Scientist: The target is a DUF6894 domain-containing protein from Methylorubrum, with this sequence: MTVQRYHFHCVGRGGDAVFDLTGRWVARPRALGLQADRIARAVMDGAPGTDWTDWLVDVHDARGRRVLVRAFEDARSAK

The starting design is a minibinder of 81 residues: MDEVDLKGLSPEEAFKKVIDEAAKKSYEHLKKNGVSEVEIQERLKQIKELKKRGDLDFSEDGNVFLRVKKDGSVKLFVEKQ

A model of the two together, with the target as the first chain:
């Protein structure tokens, strides 16, 4: 099993974005959803009172290819 | 294009590469969103000033994020795993 690097970018409406500059090493691709949800919650916790409507986690592999999209709304519901 | 890879870099090398990537992402994103070249250069200056502050704590478990807002403001922050 090969651990691969993924970047958990977050995109909002218009010009709002959060870029994951360092990435995170993940051993199991099926855990990407859990990691995306953790990132979304951390981003929301860091800016209370922000309107997160339509925000997505846009997960890229090390080659910049999109491999998963996860809504911030789903991350809140998952816990 | 490939995402930035920090594996094997010293803390100083990794910090510089993160700042360079932050500047690149900010430029591309702000340009795409119609921010003027003059205003973009002001924001890039803010990012490069972070080198002098020493406020970013790079750890093996921490992720460095760049927040870019609609108003053109930019901010680096760290989230732990």

Where does it sit on the target?

Colleague: Its first strand pairs with the target strand carrying A17, V18 and F19. The binder's first helix covers target F19 and L21, while its second strand reaches the target helix bearing I39 and A42. All structures and binding outcomes here are computed predictions, not laboratory measurements.

Scientist: Call the best design so far the parent. How does a candidate fare with N33H in the first helix, plus L66I and V68N in the first strand?

Colleague: It is far inferior by the score. In the parent, binder N33 only grazes the target, but L66 and V68 form backbone hydrogen bonds with its strand and lean on its F19. The candidate has no reliable placement. Polar asparagine may suit that aromatic ring poorly, though the three swaps aren't separated.

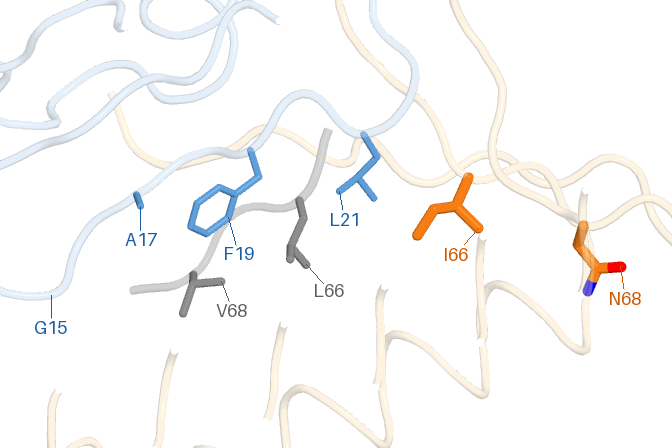
L66I and V68N, overlaid on the parent's pose near target G15, A17, F19 and L21, with old side chains gray, new ones orange and target residues blue. The close-ups each come from a single predicted structure, whose polar contacts are dashed; the text counts only contacts that most of the models share.

Scientist: What about L30H, in the first helix?

Colleague: That one is superior by the score and becomes the parent. Neither leucine nor histidine keeps a lasting contact with the target, so the contacts don't explain the gain. Elsewhere, binder D5 stops resting on target R5.

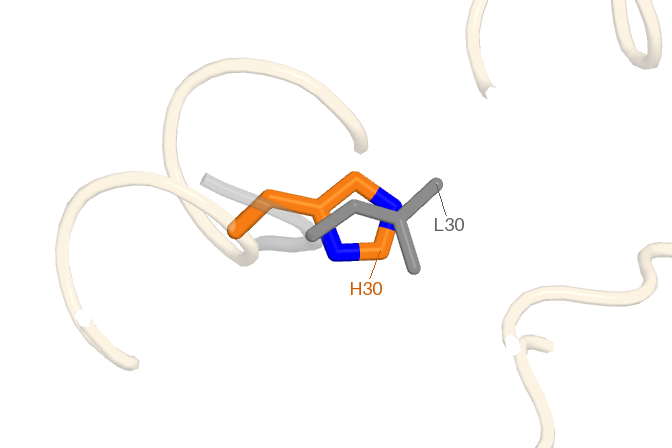
L30H, with no target residue close enough to draw.

Scientist: And A22N, in the same helix?

Colleague: By the score, it is much inferior. Binder A22 just brushes target L21, and with asparagine the model cannot settle on a complex. A larger, polar group may fit badly beside that leucine.

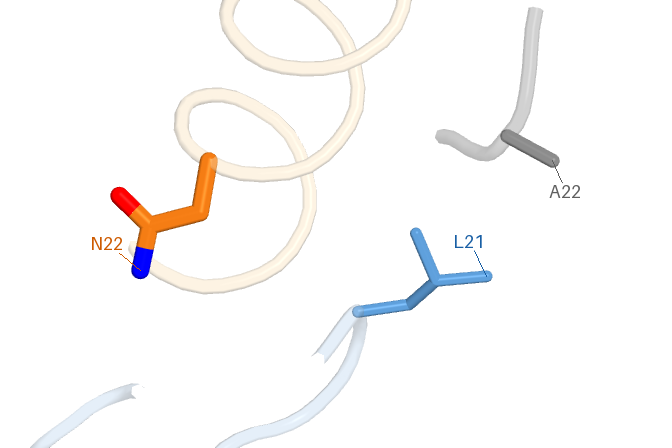
A22N, overlaid on the parent's pose beside target L21.

Scientist: What does V68A do by itself?

Colleague: It makes the candidate far inferior by the score. Valine pairs its backbone with target A17 and lays its side chain against target F19, whereas alanine yields no dependable pose. Alanine could make the same backbone bond, so the lost nonpolar bulk is the likely cause.

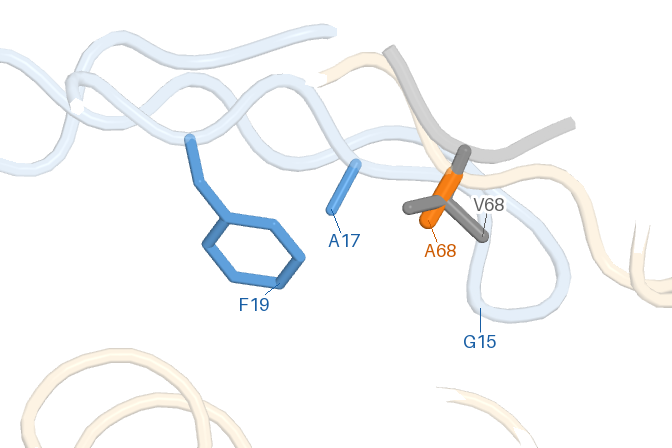
V68A with target G15, A17 and F19.

Scientist: Suppose the loop swaps L6Y and K70H accompany V64T in the first strand.

Colleague: The result is markedly inferior by the score. Binder T64 keeps the backbone bonds to target L21 and T22 but loses valine's packing on T22. Binder Y6 meets target H9 and F19 instead of T22, and binder H70 trades packing on target G14 and D16 for hydrogen bonds to D16. The binder shifts, and its K25 leaves target F19 and L21, which may be part of the cost.

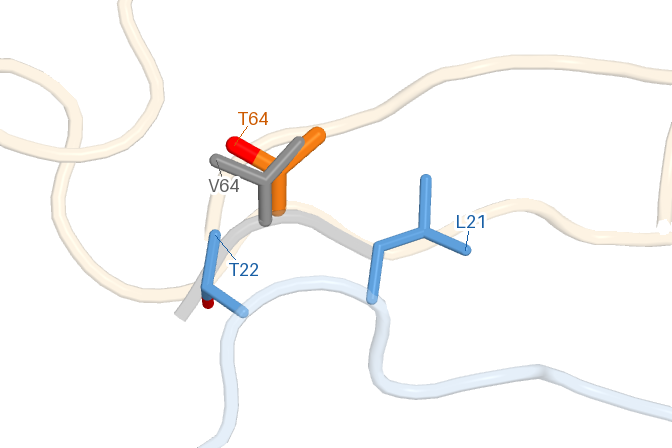
V64T beside target L21 and T22.

Scientist: How about L66V with K80R, in the second strand?

Colleague: Far inferior by the score, and the contacts don't show why. Binder V66, like leucine, pairs with target F19 and touches both F19 and L21. Binder K80 hardly reaches target R24, while R80 makes a backbone hydrogen bond to target R38. Perhaps the shorter valine fills its space less well.

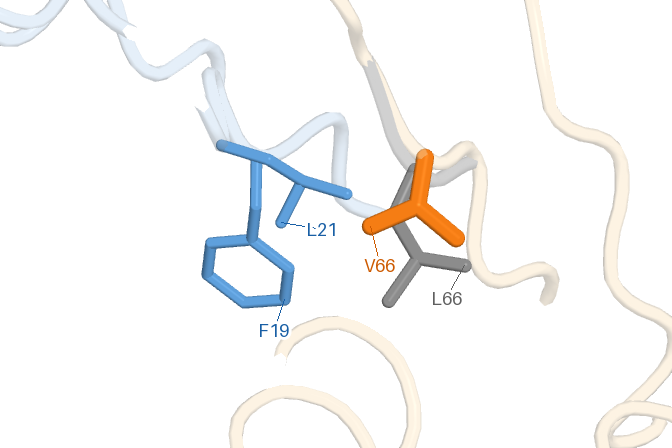
L66V against target F19 and L21.

Scientist: What if K80R comes with V68P and the helix swap K25Q?

Colleague: That candidate is greatly inferior by the score. The parent's K25 lies across target F19 and L21, and its V68 pairs with target A17; afterward no trustworthy arrangement emerges. Proline lacks the backbone hydrogen used in strand pairing, making it a plausible culprit among the three.

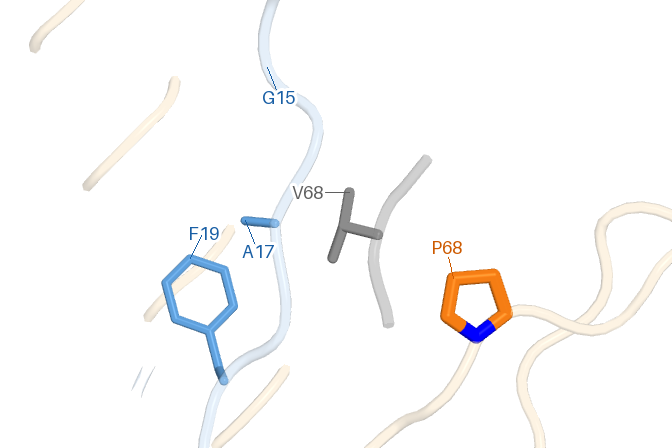
V68P, overlaid on the parent's pose near target G15, A17 and F19.

Scientist: And F65Y, E79I and K80R, across the two strands?

Colleague: Together they are superior by the score, and all three carry forward. Binder Y65 keeps phenylalanine's contacts with target V18, D20 and I39 and adds F19. Binder I79 reaches target I39 as well as A42, which glutamate already touches, while binder R80 has no persistent partner. Isoleucine plausibly suits that nonpolar helix face better than a charge does, but no swap can take sole credit.

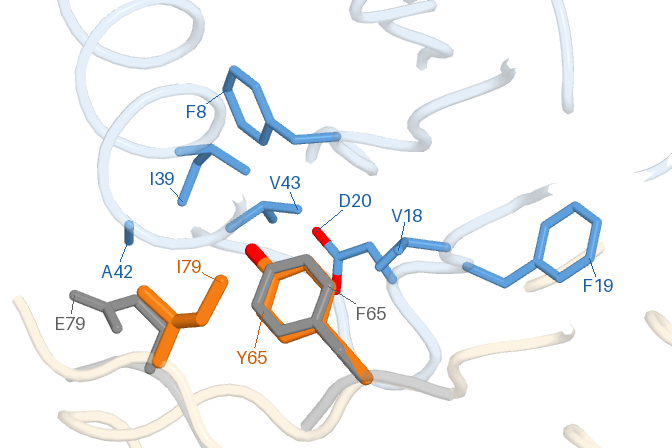
F65Y and E79I among target V18, F19, D20, I39 and A42.

Scientist: Staying on the strands, what comes of Y65K, K69N and I79S?

Colleague: A candidate far inferior by the score, with no convincing docked position. The parent's K69 only skims target G15 and D16, but its Y65 and I79 both press on target I39. Lysine and serine probably strip away that hydrophobic cover.

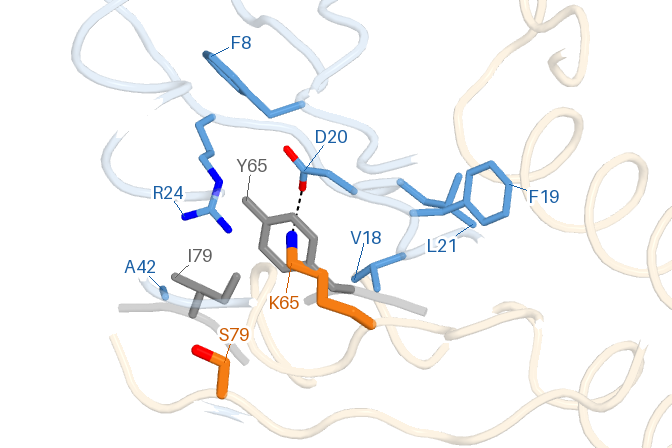
Y65K and I79S near target V18, F19, D20 and A42.

Scientist: Take K25P, V68A and K70E together.

Colleague: By the score, they are heavily inferior. In the parent, K25 and V68 touch target F19 and K70 touches target D16; the candidate's placement is unresolved. V68A is already damaging alone. Proline may also disturb the helix, and glutamate may repel the target's aspartate.

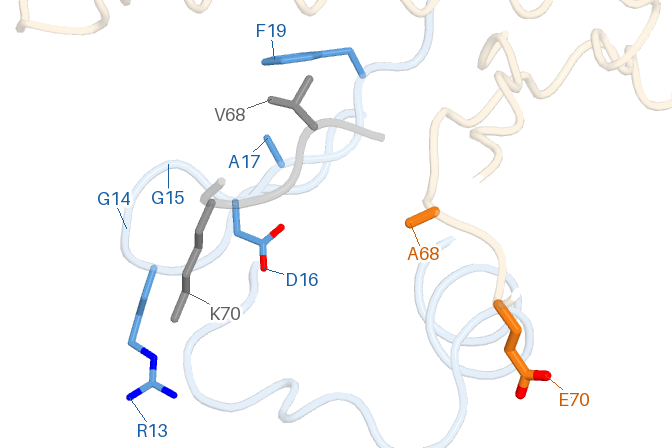
V68A and K70E, overlaid on the parent's pose near target R13, D16, A17 and F19.

Scientist: What happens with only Y65K?

Colleague: That single swap is far inferior by the score. The tyrosine spans target V18, F19, D20 and I39, and lysine leaves no credible pose. A flexible, charged chain apparently cannot replace the broad ring, even with an aspartate nearby.

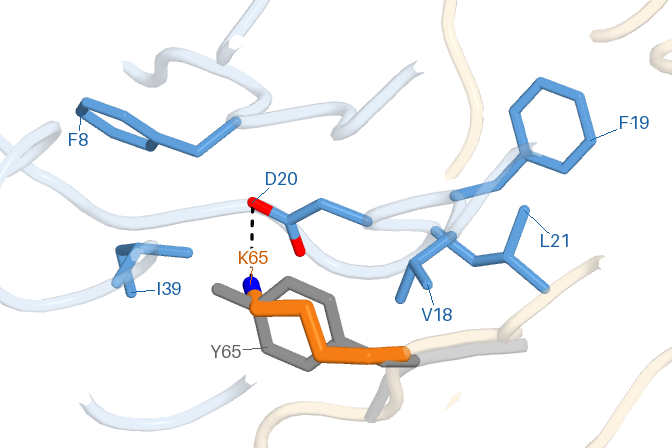
Y65K with target V18, F19, D20 and I39.

Scientist: And V68H alone?

Colleague: It comes out much inferior by the score. Histidine retains both the backbone bond to target A17 and the contact with target F19, so the contacts offer no explanation. My inference is that its polarity or flat shape fits worse than a branched hydrocarbon.

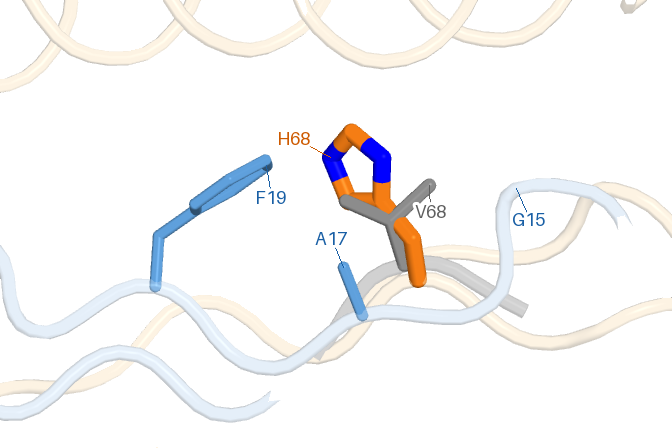
V68H beside target G15, A17 and F19.

Scientist: How do K25N, I79E and the first-strand swap R67Y fare?

Colleague: They are sharply inferior by the score. Binder Y67 gains packing on target A47 and W55 but gives up arginine's salt bridge to target D16. Position 25 loses target F19, position 79 loses target I39, and the binder moves. The new aromatic contacts seem unable to offset those losses.

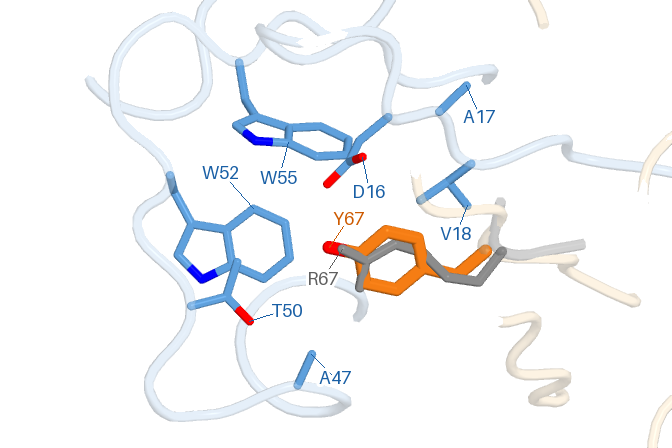
R67Y among target D16, V18, A47 and W55.

Scientist: What does V64Y give?

Colleague: A candidate inferior by the score. Like valine, tyrosine makes backbone bonds to target L21 and T22 and rests against T22. Neighboring binder N63 loses its hydrogen bond to the backbone of target G23, so the bulky ring may unsettle this end of the strand.

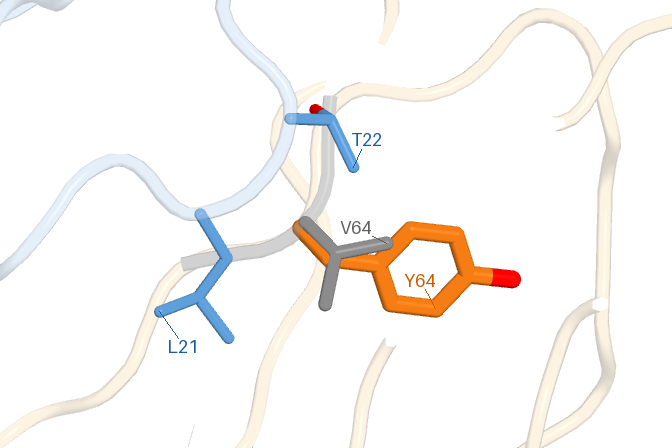
V64Y next to target L21 and T22.

Scientist: Consider K70P with F77R, in the second strand.

Colleague: By the score, the pair is inferior. Binder P70 still touches target D16 and adds G14, but binder R77 abandons phenylalanine's contact with target V18 and merely grazes G46. The pose changes, and binder E3 and V4 let go of target R5. Uncovering the target's valine may contribute, though neither swap is isolated.

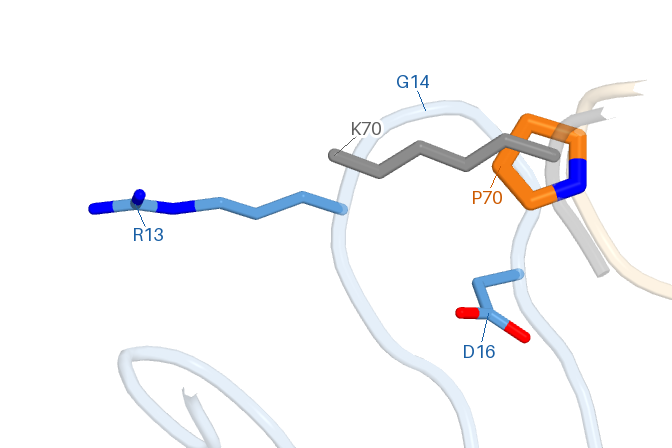
K70P near target R13, G14 and D16.

Scientist: What about D2S, in the binder's opening loop?

Colleague: It is about level by the score, so the parent stays. Neither aspartate nor serine holds on to the target, which fits the lack of change.

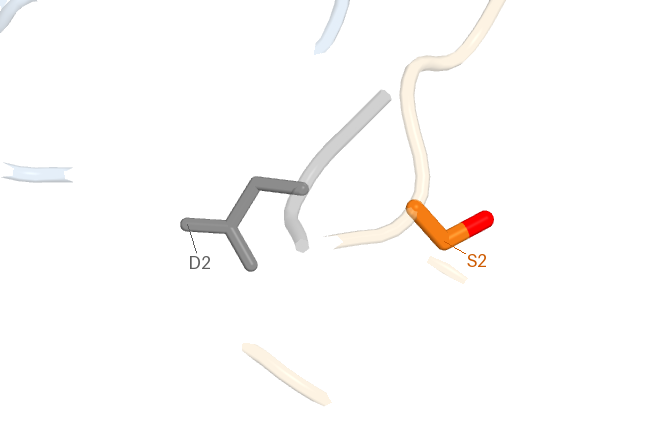
D2S, with the parent overlaid on the new pose and no target residue near enough to draw.

Scientist: And E3D next door, with N63Y in the first strand?

Colleague: That combination is far inferior by the score. Binder E3 forms a salt bridge with target R5, whereas the shorter D3 touches target A62 instead. Binder Y63 stays against target R24 but lacks asparagine's hydrogen bond to target G23. Binder I79 also slips off target I39. Any of these losses could matter.

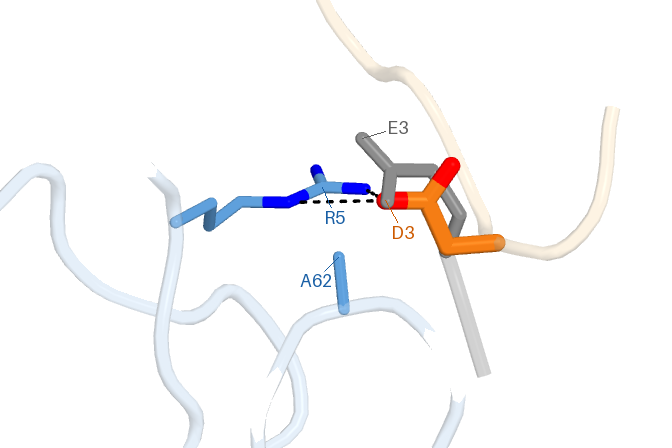
E3D with target R5 and A62.

Scientist: How does Y65F do alongside V68I?

Colleague: It is superior by the score, and both swaps enter the parent. The partners stay the same: binder F65 covers target V18, F19, D20 and I39, and binder I68 pairs with target A17 and touches F19. Isoleucine's extra carbon may fill the space beside that ring better, but its effect can't be separated from removing tyrosine's hydroxyl.

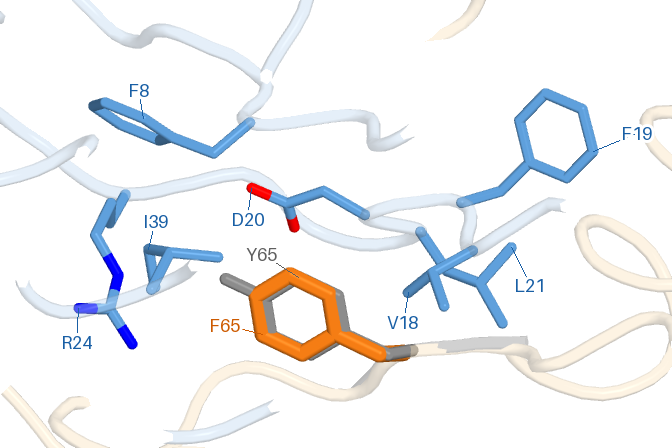
Y65F among target V18, F19, D20 and I39.

Scientist: What about the helix swap H29I with V64M and R67F?

Colleague: The score rates that candidate far inferior. Binder H29 hydrogen-bonds to the backbone of target G15 and touches F19, while isoleucine maintains neither contact. Binder F67 reaches target A47, W52 and W55 but forfeits the salt bridge to D16. Binder M64 keeps its backbone bonds and adds packing on target L21 and T22. Extra nonpolar contact seemingly fails to replace the polar links.

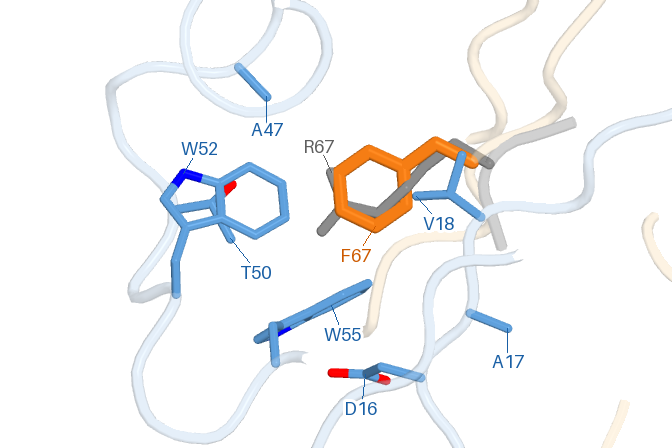
R67F near target D16, V18, A47, W52 and W55.

Scientist: Which design comes out best overall?

Colleague: The one carrying L30H, V68I, E79I and K80R, with position 65 back to phenylalanine. It is far superior to the start by the score, and its interface is predicted with confidence. Its sequence is: MDEVDLKGLSPEEAFKKVIDEAAKKSYEHHKKNGVSEVEIQERLKQIKELKKRGDLDFSEDGNVFLRIKKDGSVKLFVIRQ

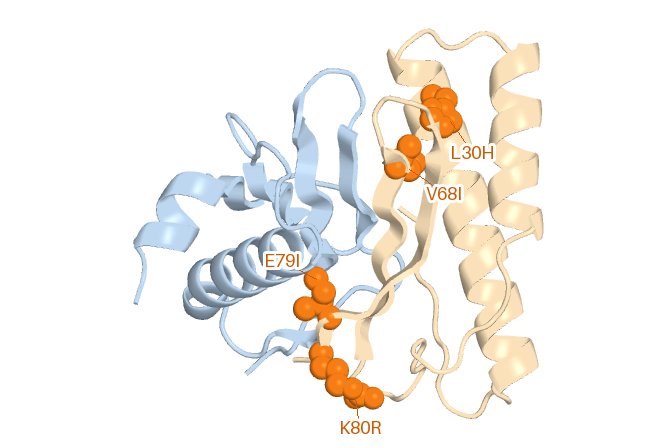
The whole final complex, with the target pale blue, the binder pale orange and side chains that differ from the start as orange spheres.

Scientist: So what does this target want from a binder?

Colleague: The predictions favor a strand whose positions 64, 66 and 68 pair with the backbone of target L21, F19 and A17. They prefer valine at 64, probably leucine at 66, and valine or isoleucine at 68. The binder's helix covers the same patch with a small A22, a long K25 and a hydrogen-bonding H29.

On the strand's other face, they favor an aromatic ring at binder 65 over target V18 and I39, supported by nonpolar F77 and I79. Around the edge, binder R67 bridges to target D16 and binder E3 meets target R5. The evidence is most direct at binder positions 22, 64, 65 and 68, since the other interface positions change only in combinations.

The predictions argue against alanine, proline or polar residues at 68, lysine at 65, asparagine at 22 and tyrosine at 64. More tentatively, they disfavor trading the edge's salt bridge and hydrogen bonds for additional aromatic packing.